Biochemist: The target is an Immunity protein 35 domain-containing protein from Pseudomonas.

Target sequence: MISFEESLDMVINHLSKSPMPLVITYSEGFPDGWLFCFNSKQYVETGDFSFQLVGNGPIFVDKDTGELHFFGTALPPKEYVEEYSLRKRDKK

Starting nanobody, numbered sequentially along the chain: EVQLVESGGGLVQPGGSLRLSCAASGRHFGPYTMGWFRQAPGKGRELVASIRAYTGNTYYPDSVEGRFTISRDNAKRMVYLQMNSLRAEDTAVYYCAATIDPGPLSEPRYWGQGTQVTVSS

Predicted structure:
Amino acid sequence: MISFEESLDMVINHLSKSPMPLVITYSEGFPDGWLFCFNSKQYVETGDFSFQLVGNGPIFVDKDTGELHFFGTALPPKEYVEEYSLRKRDKK
Amino acid sequence: EVQLVESGGGLVQPGGSLRLSCAASGRHFGPYTMGWFRQAPGKGRELVASIRAYTGNTYYPDSVEGRFTISRDNAKRMVYLQMNSLRAEDTAVYYCAATIDPGPLSEPRYWGQGTQVTVSS
Repeated sequence: MISFEESLDMVINHLSKSPMPLVITYSEGFPDGWLFCFNSKQYVETGDFSFQLVGNGPIFVDKDTGELHFFGTALPPKEYVEEYSLRKRDKK
Repeated sequence: EVQLVESGGGLVQPGGSLRLSCAASGRHFGPYTMGWFRQAPGKGRELVASIRAYTGNTYYPDSVEGRFTISRDNAKRMVYLQMNSLRAEDTAVYYCAATIDPGPLSEPRYWGQGTQVTVSS
């Protein structure tokens, strides 16, 4: 199992590949991993709507595998996590 | 894992000043909103200051506003609480706290061990 700090580091490294600076704005723990939300650094720092990202679904890190999973924005983030965990249990 | 270590507590007279420090360890500091909580004997823990990641926006409850100032130094991974015009009711254990959330610290992810502040004549 990987730690929260290891998961945070993995997400920060992933976000750093974007040509636009991105920052994590929210995190939450679940039985199977951690969820991270993000937005553009400029939007977070200034509140300027023109820099607010849309369609930037949360990133989930599975604490057992260390894999990053990119969720959509059509459902509340918790529902995507629950669906993920159910599918994970079914494949075992 | 992040570790938070407070220092600077002590005994001070009413009207006096004290500066608390919090050193943060770990791989990342910048994404964390930082804050100070206090807990007086027989009372619950209360937020007394927070400073947001990235914006540096601060929050203070009415009980300390104008007297306490939170600041952070990202390069040194330090958080400070400058406490002025101290009163007997400020006597408490003060805790440094950290989380990755946009609002006031309601459920911090990490806590320090606490440092005692005693205000008495």

Structural biologist: All structures and binding effects here are computed, not measured.

Biochemist: What does Y110R do in the binder's CDR3?

Structural biologist: Y110 hydrogen-bonds to the target's E5. Predicted binding is reduced, and the mutant has no reliable pose. Arginine could pair with glutamate, but apparently cannot replace the aromatic ring here.

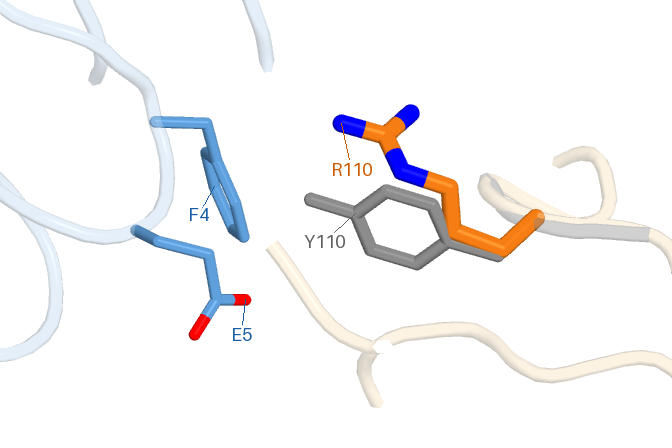
Y110R, overlaid on the earlier pose near F4 and E5, with the old side chain gray, the new one orange and target residues blue. Dashes in these pictures mark polar contacts in a single prediction; the discussion ignores those that don't recur across predictions.

Biochemist: And R27L, in CDR1?

Structural biologist: R27 lies against the target's D9 and forms a salt bridge with it. The mutant is expected to be a much weaker binder. Its placement is uncertain, but losing the charge pair is the likely cost.

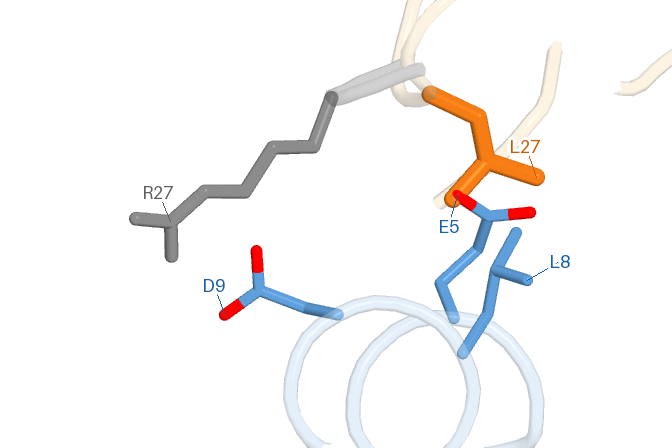
R27L, overlaid on the earlier pose near target E5, L8 and D9.

Biochemist: What about Y32N, in the same loop?

Structural biologist: Y32 hydrogen-bonds to E5 and rests against L8 on the target's helix. The substitution is predicted to be very harmful, leaving no dependable pose. Asparagine is probably too short to do both jobs.

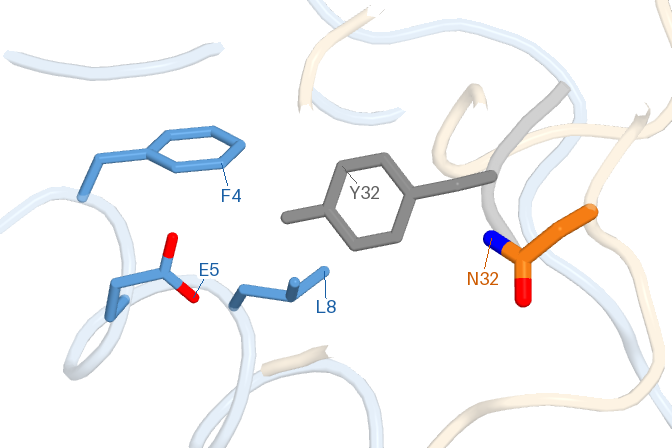
Y32N beside target F4, E5 and L8.

Biochemist: How does P31M fare next door?

Structural biologist: P31 only grazes the target's I12. Methionine is predicted to weaken binding, and its contacts are unresolved. Proline's rigidity may help shape CDR1.

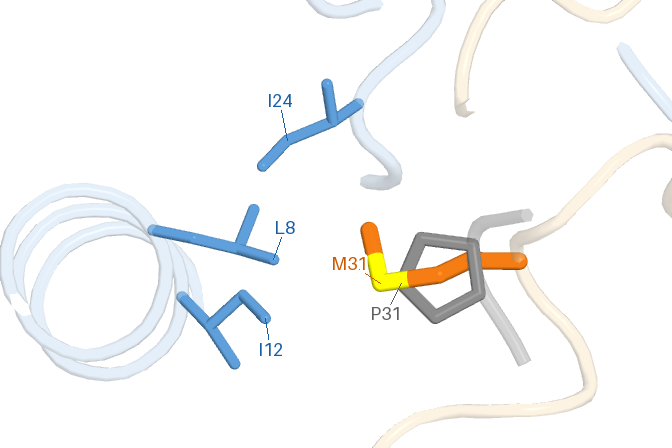
P31M beside target L8, I12 and I24.

Biochemist: Suppose the binder carries Y32D.

Structural biologist: This again removes the tyrosine touching the target's E5 and L8. It is predicted to destabilize the complex severely, with no settled pose. Aspartate might repel E5, but neutral asparagine also fares badly, suggesting that the missing tyrosine is the shared problem.

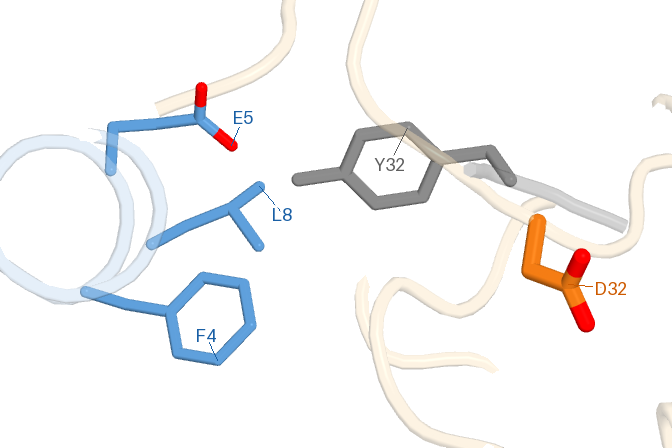
Y32D, overlaid on the earlier pose near target F4, E5 and L8.

Biochemist: What happens in CDR2 with Y54S?

Structural biologist: Y54 nestles against the target's V23 and V44. Predicted binding is greatly reduced. The pose is unreliable, but small, polar serine presumably leaves those valines uncovered.

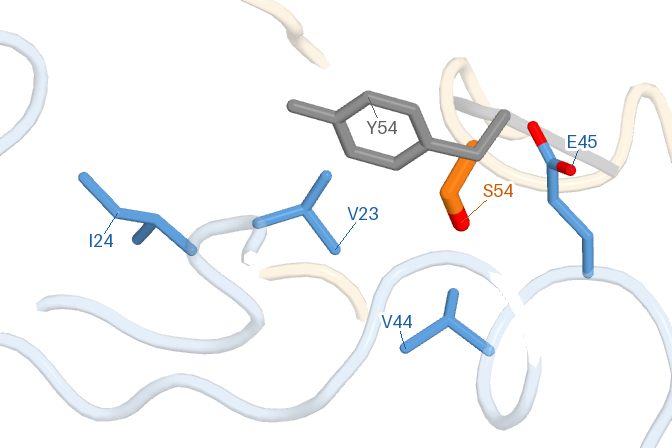
Y54S, overlaid on the earlier pose near target V23, I24, V44 and E45.

Biochemist: And H28S, back in CDR1?

Structural biologist: H28 lies along the target's L8, D9 and I12, hydrogen-bonding to D9. A far weaker binder is expected, with no clear placement. Serine can hydrogen-bond, but probably lacks the ring's reach and surface.

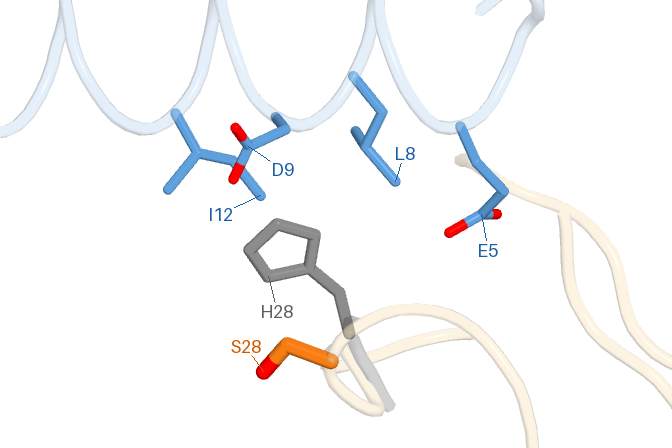
H28S, overlaid on the earlier pose near target E5, L8, D9 and I12.

Biochemist: What does I100A do in CDR3?

Structural biologist: I100 contacts the target's F4, L8, Y26 and S27, and its backbone hydrogen-bonds to that of S27. Alanine is predicted to weaken binding sharply. No trustworthy pose emerges, though a methyl group would likely leave a gap between helix and strand.

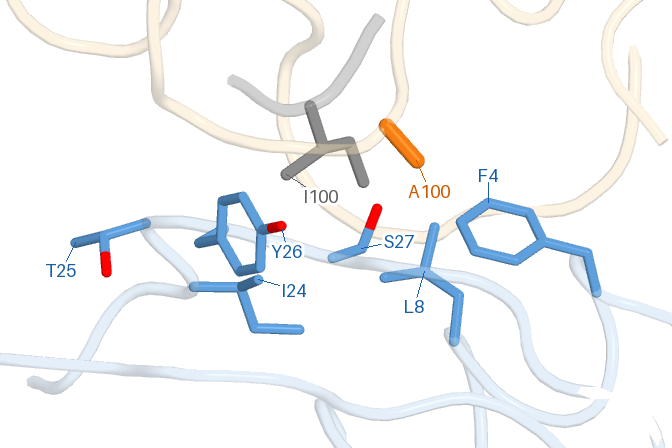
I100A, overlaid on the earlier pose near target F4, L8 and I24 through S27.

Biochemist: How about I100T?

Structural biologist: It replaces the same isoleucine, between the target's F4, L8 and Y26, and is also predicted to be very harmful. The pose is again uncertain. Threonine keeps the beta branch, but seems too small and polar for this hydrophobic patch.

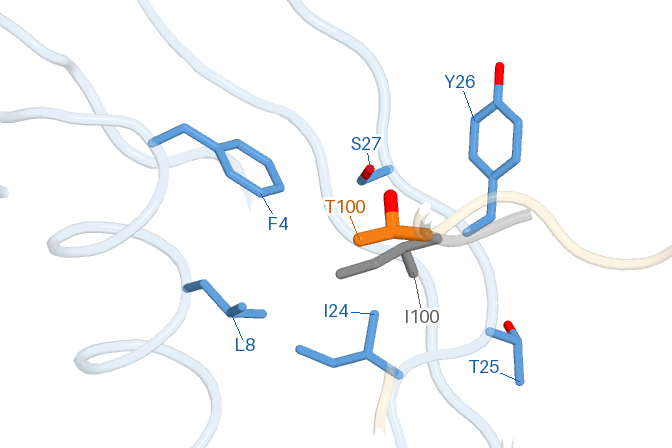
I100T, overlaid on the earlier pose near target F4, L8 and I24 through S27.

Biochemist: And I100L?

Structural biologist: Here an isomer replaces the isoleucine on that patch. Predicted binding is reduced, less than with alanine or threonine, and the placement remains doubtful. Hydrophobic bulk appears to help, but shape seems to matter too.

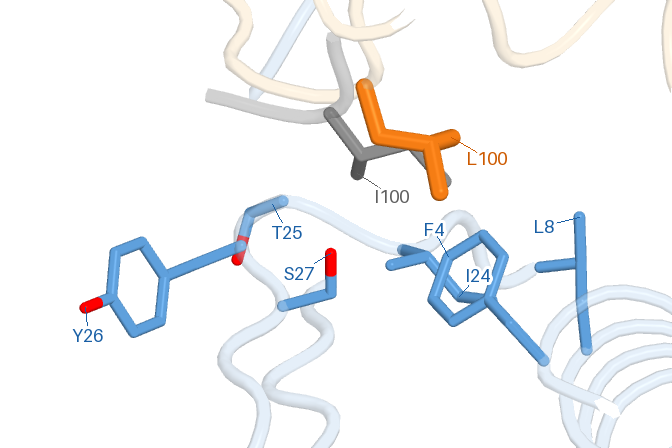
I100L beside target F4, L8 and I24 through S27.

Biochemist: What comes of Y110F?

Structural biologist: It removes the hydroxyl that bonds to the target's E5. Predicted binding is essentially unchanged, so the starting design remains the incumbent. F110 meets the target's F4, the binder's R109 loses contact with F4, and Y54 gains a hydrogen bond to the target's I24 backbone. Taken with the arginine mutant, this suggests the ring matters more than the hydroxyl.

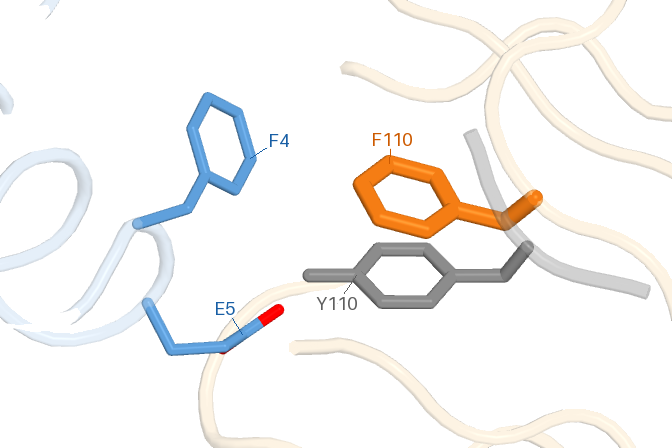
Y110F beside target F4 and E5.

Biochemist: What about H28V?

Structural biologist: This replaces the histidine spanning the target's L8, D9 and I12. It is predicted to destabilize the complex, though less than serine does. Without a firm pose, I can only infer that valine preserves some nonpolar contact while giving up the bond to D9.

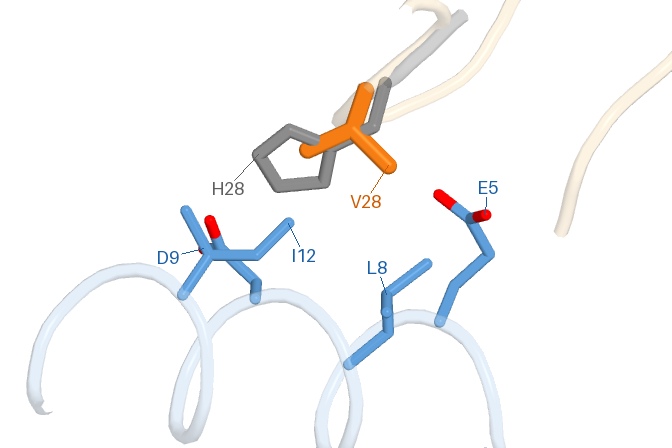
H28V beside target E5, L8, D9 and I12.

Biochemist: And D101Y, in CDR3?

Structural biologist: D101 just brushes the target's T25 and Y26. The mutant is expected to be a much weaker binder and has no convincing pose. Such light contacts explain little, though a bulky ring might disturb the loop.

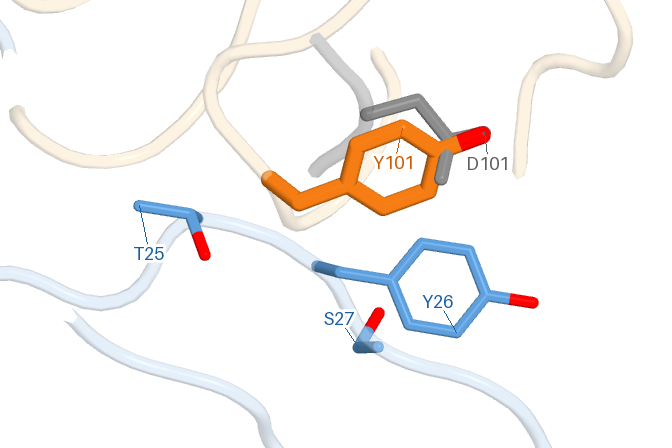
D101Y, overlaid on the earlier pose near target T25, Y26 and S27.

Biochemist: What does G30D do in CDR1?

Structural biologist: G30 makes no lasting contact with the target. The substitution is predicted to be helpful, and this mutant becomes the incumbent. D30 makes no lasting contact either, so the contacts don't explain the gain. Replacing glycine may steady the loop.

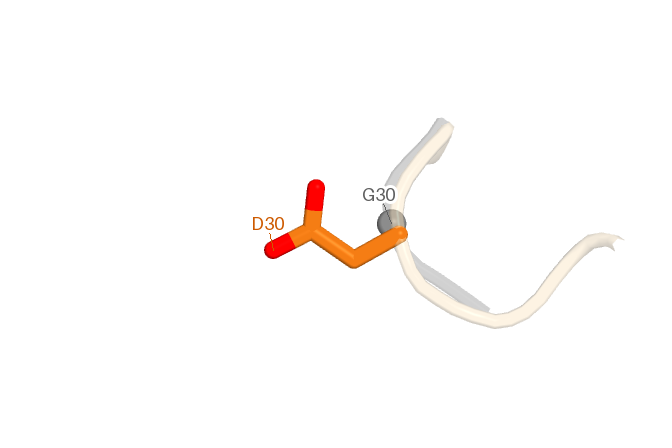
G30D, with no target residue close enough to draw.

Biochemist: With G30D in place, what about P102V?

Structural biologist: P102, in CDR3, leans on the target's Y26. Predicted binding is improved, so the incumbent now carries both substitutions. V102 sits against the target's T25, and their backbones hydrogen-bond. The binder's T55 regains a contact with the target's E45, while I100 loses a backbone hydrogen bond to S27. Unlike proline, valine has a backbone NH, which plausibly lets the loop pair with the target's strand.

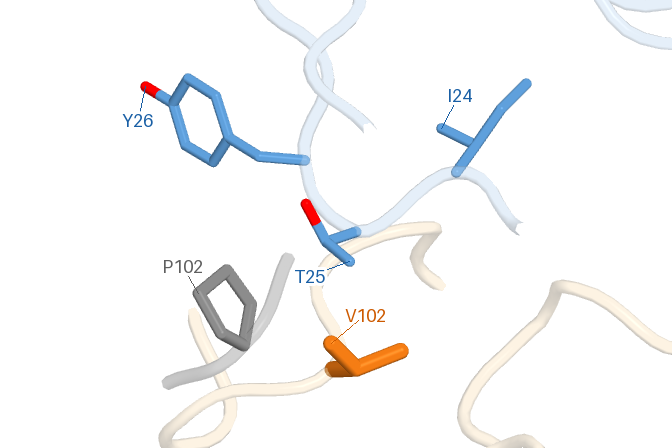
P102V beside target I24, T25 and Y26.

Biochemist: How does P31A fare on that background?

Structural biologist: It removes the proline that skims the target's I12, and is predicted to be harmful. A31 has no steady target contact. The binder's R27 and H28 lose their close packing with D9, and I100 with Y26. Since methionine also does worse, proline probably helps position its neighbors.

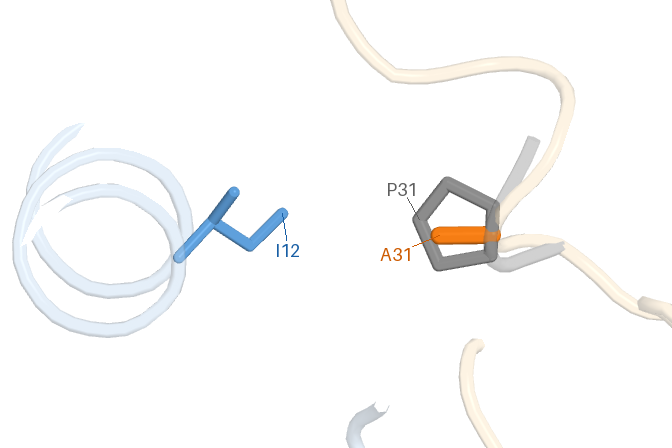
P31A beside target I12.

Biochemist: And D101L?

Structural biologist: The aspartate lightly touches the target's T25 and Y26. Leucine is predicted to weaken binding, so the incumbent stands. L101 does settle against Y26, so added contact is not enough. With tyrosine also unfavorable, aspartate may support the loop's conformation.

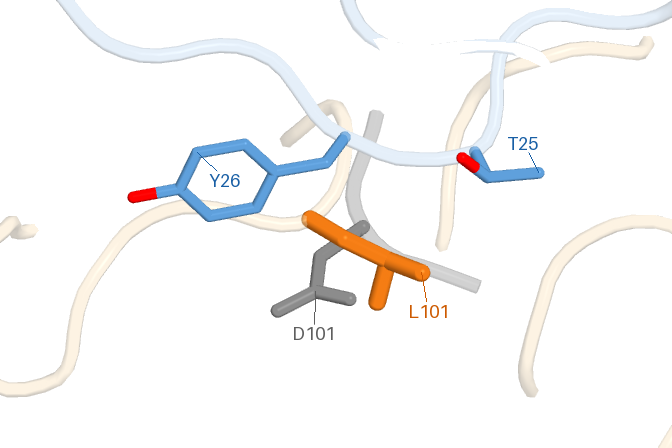
D101L beside target T25 and Y26.

Biochemist: What does P104G do, further along CDR3?

Structural biologist: P104 has no persistent target contact. The substitution is predicted to strengthen binding greatly and joins the incumbent. G104 has no such contact either, but the binder's Y54 gains a hydrogen bond to the target's I24 backbone, and I100 recovers its bond to S27. Glycine's flexibility may let CDR3 seat better.

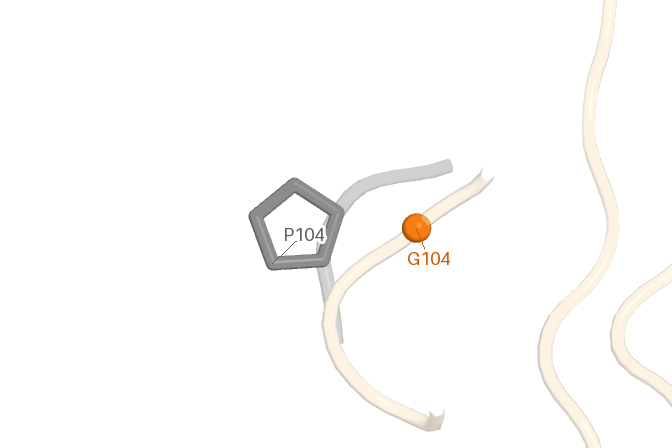
P104G, with no target residue close enough to draw.

Biochemist: Which design is best overall?

Structural biologist: The one combining G30D, P102V and P104G. It is expected to be a far stronger binder than the start, and its interface is modelled with confidence.

Final sequence: EVQLVESGGGLVQPGGSLRLSCAASGRHFDPYTMGWFRQAPGKGRELVASIRAYTGNTYYPDSVEGRFTISRDNAKRMVYLQMNSLRAEDTAVYYCAATIDVGGLSEPRYWGQGTQVTVSS

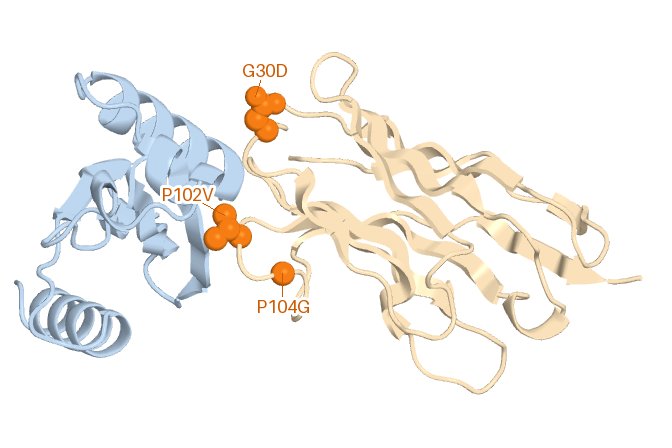
The whole final complex, with the target pale blue, the binder pale orange and the side chains that differ from the start as orange spheres.

Biochemist: So what does this target want from a binder?

Structural biologist: Along the target's helix bearing E5, L8, D9 and I12, the predictions favor polar bonds combined with close packing: the binder's positively charged R27 at D9, H28's ring across L8, D9 and I12, and Y32 reaching E5 and L8. Position 110 appears to need an aromatic ring, with or without a hydroxyl.

The target's hydrophobic patches favor isoleucine at binder position 100, against F4, L8, I24 and Y26, and tyrosine at 54, over V23 and V44. Its strand offers backbone hydrogen bonds at T25 and S27, met by V102 and I100. In the supporting loop positions, the predictions favor aspartate at 30 and 101, proline at 31 and glycine at 104.

They disfavor shrinking the main contact residues, removing the charge at 27, and putting arginine at 110, larger hydrophobic side chains at 101, or proline at 102 or 104.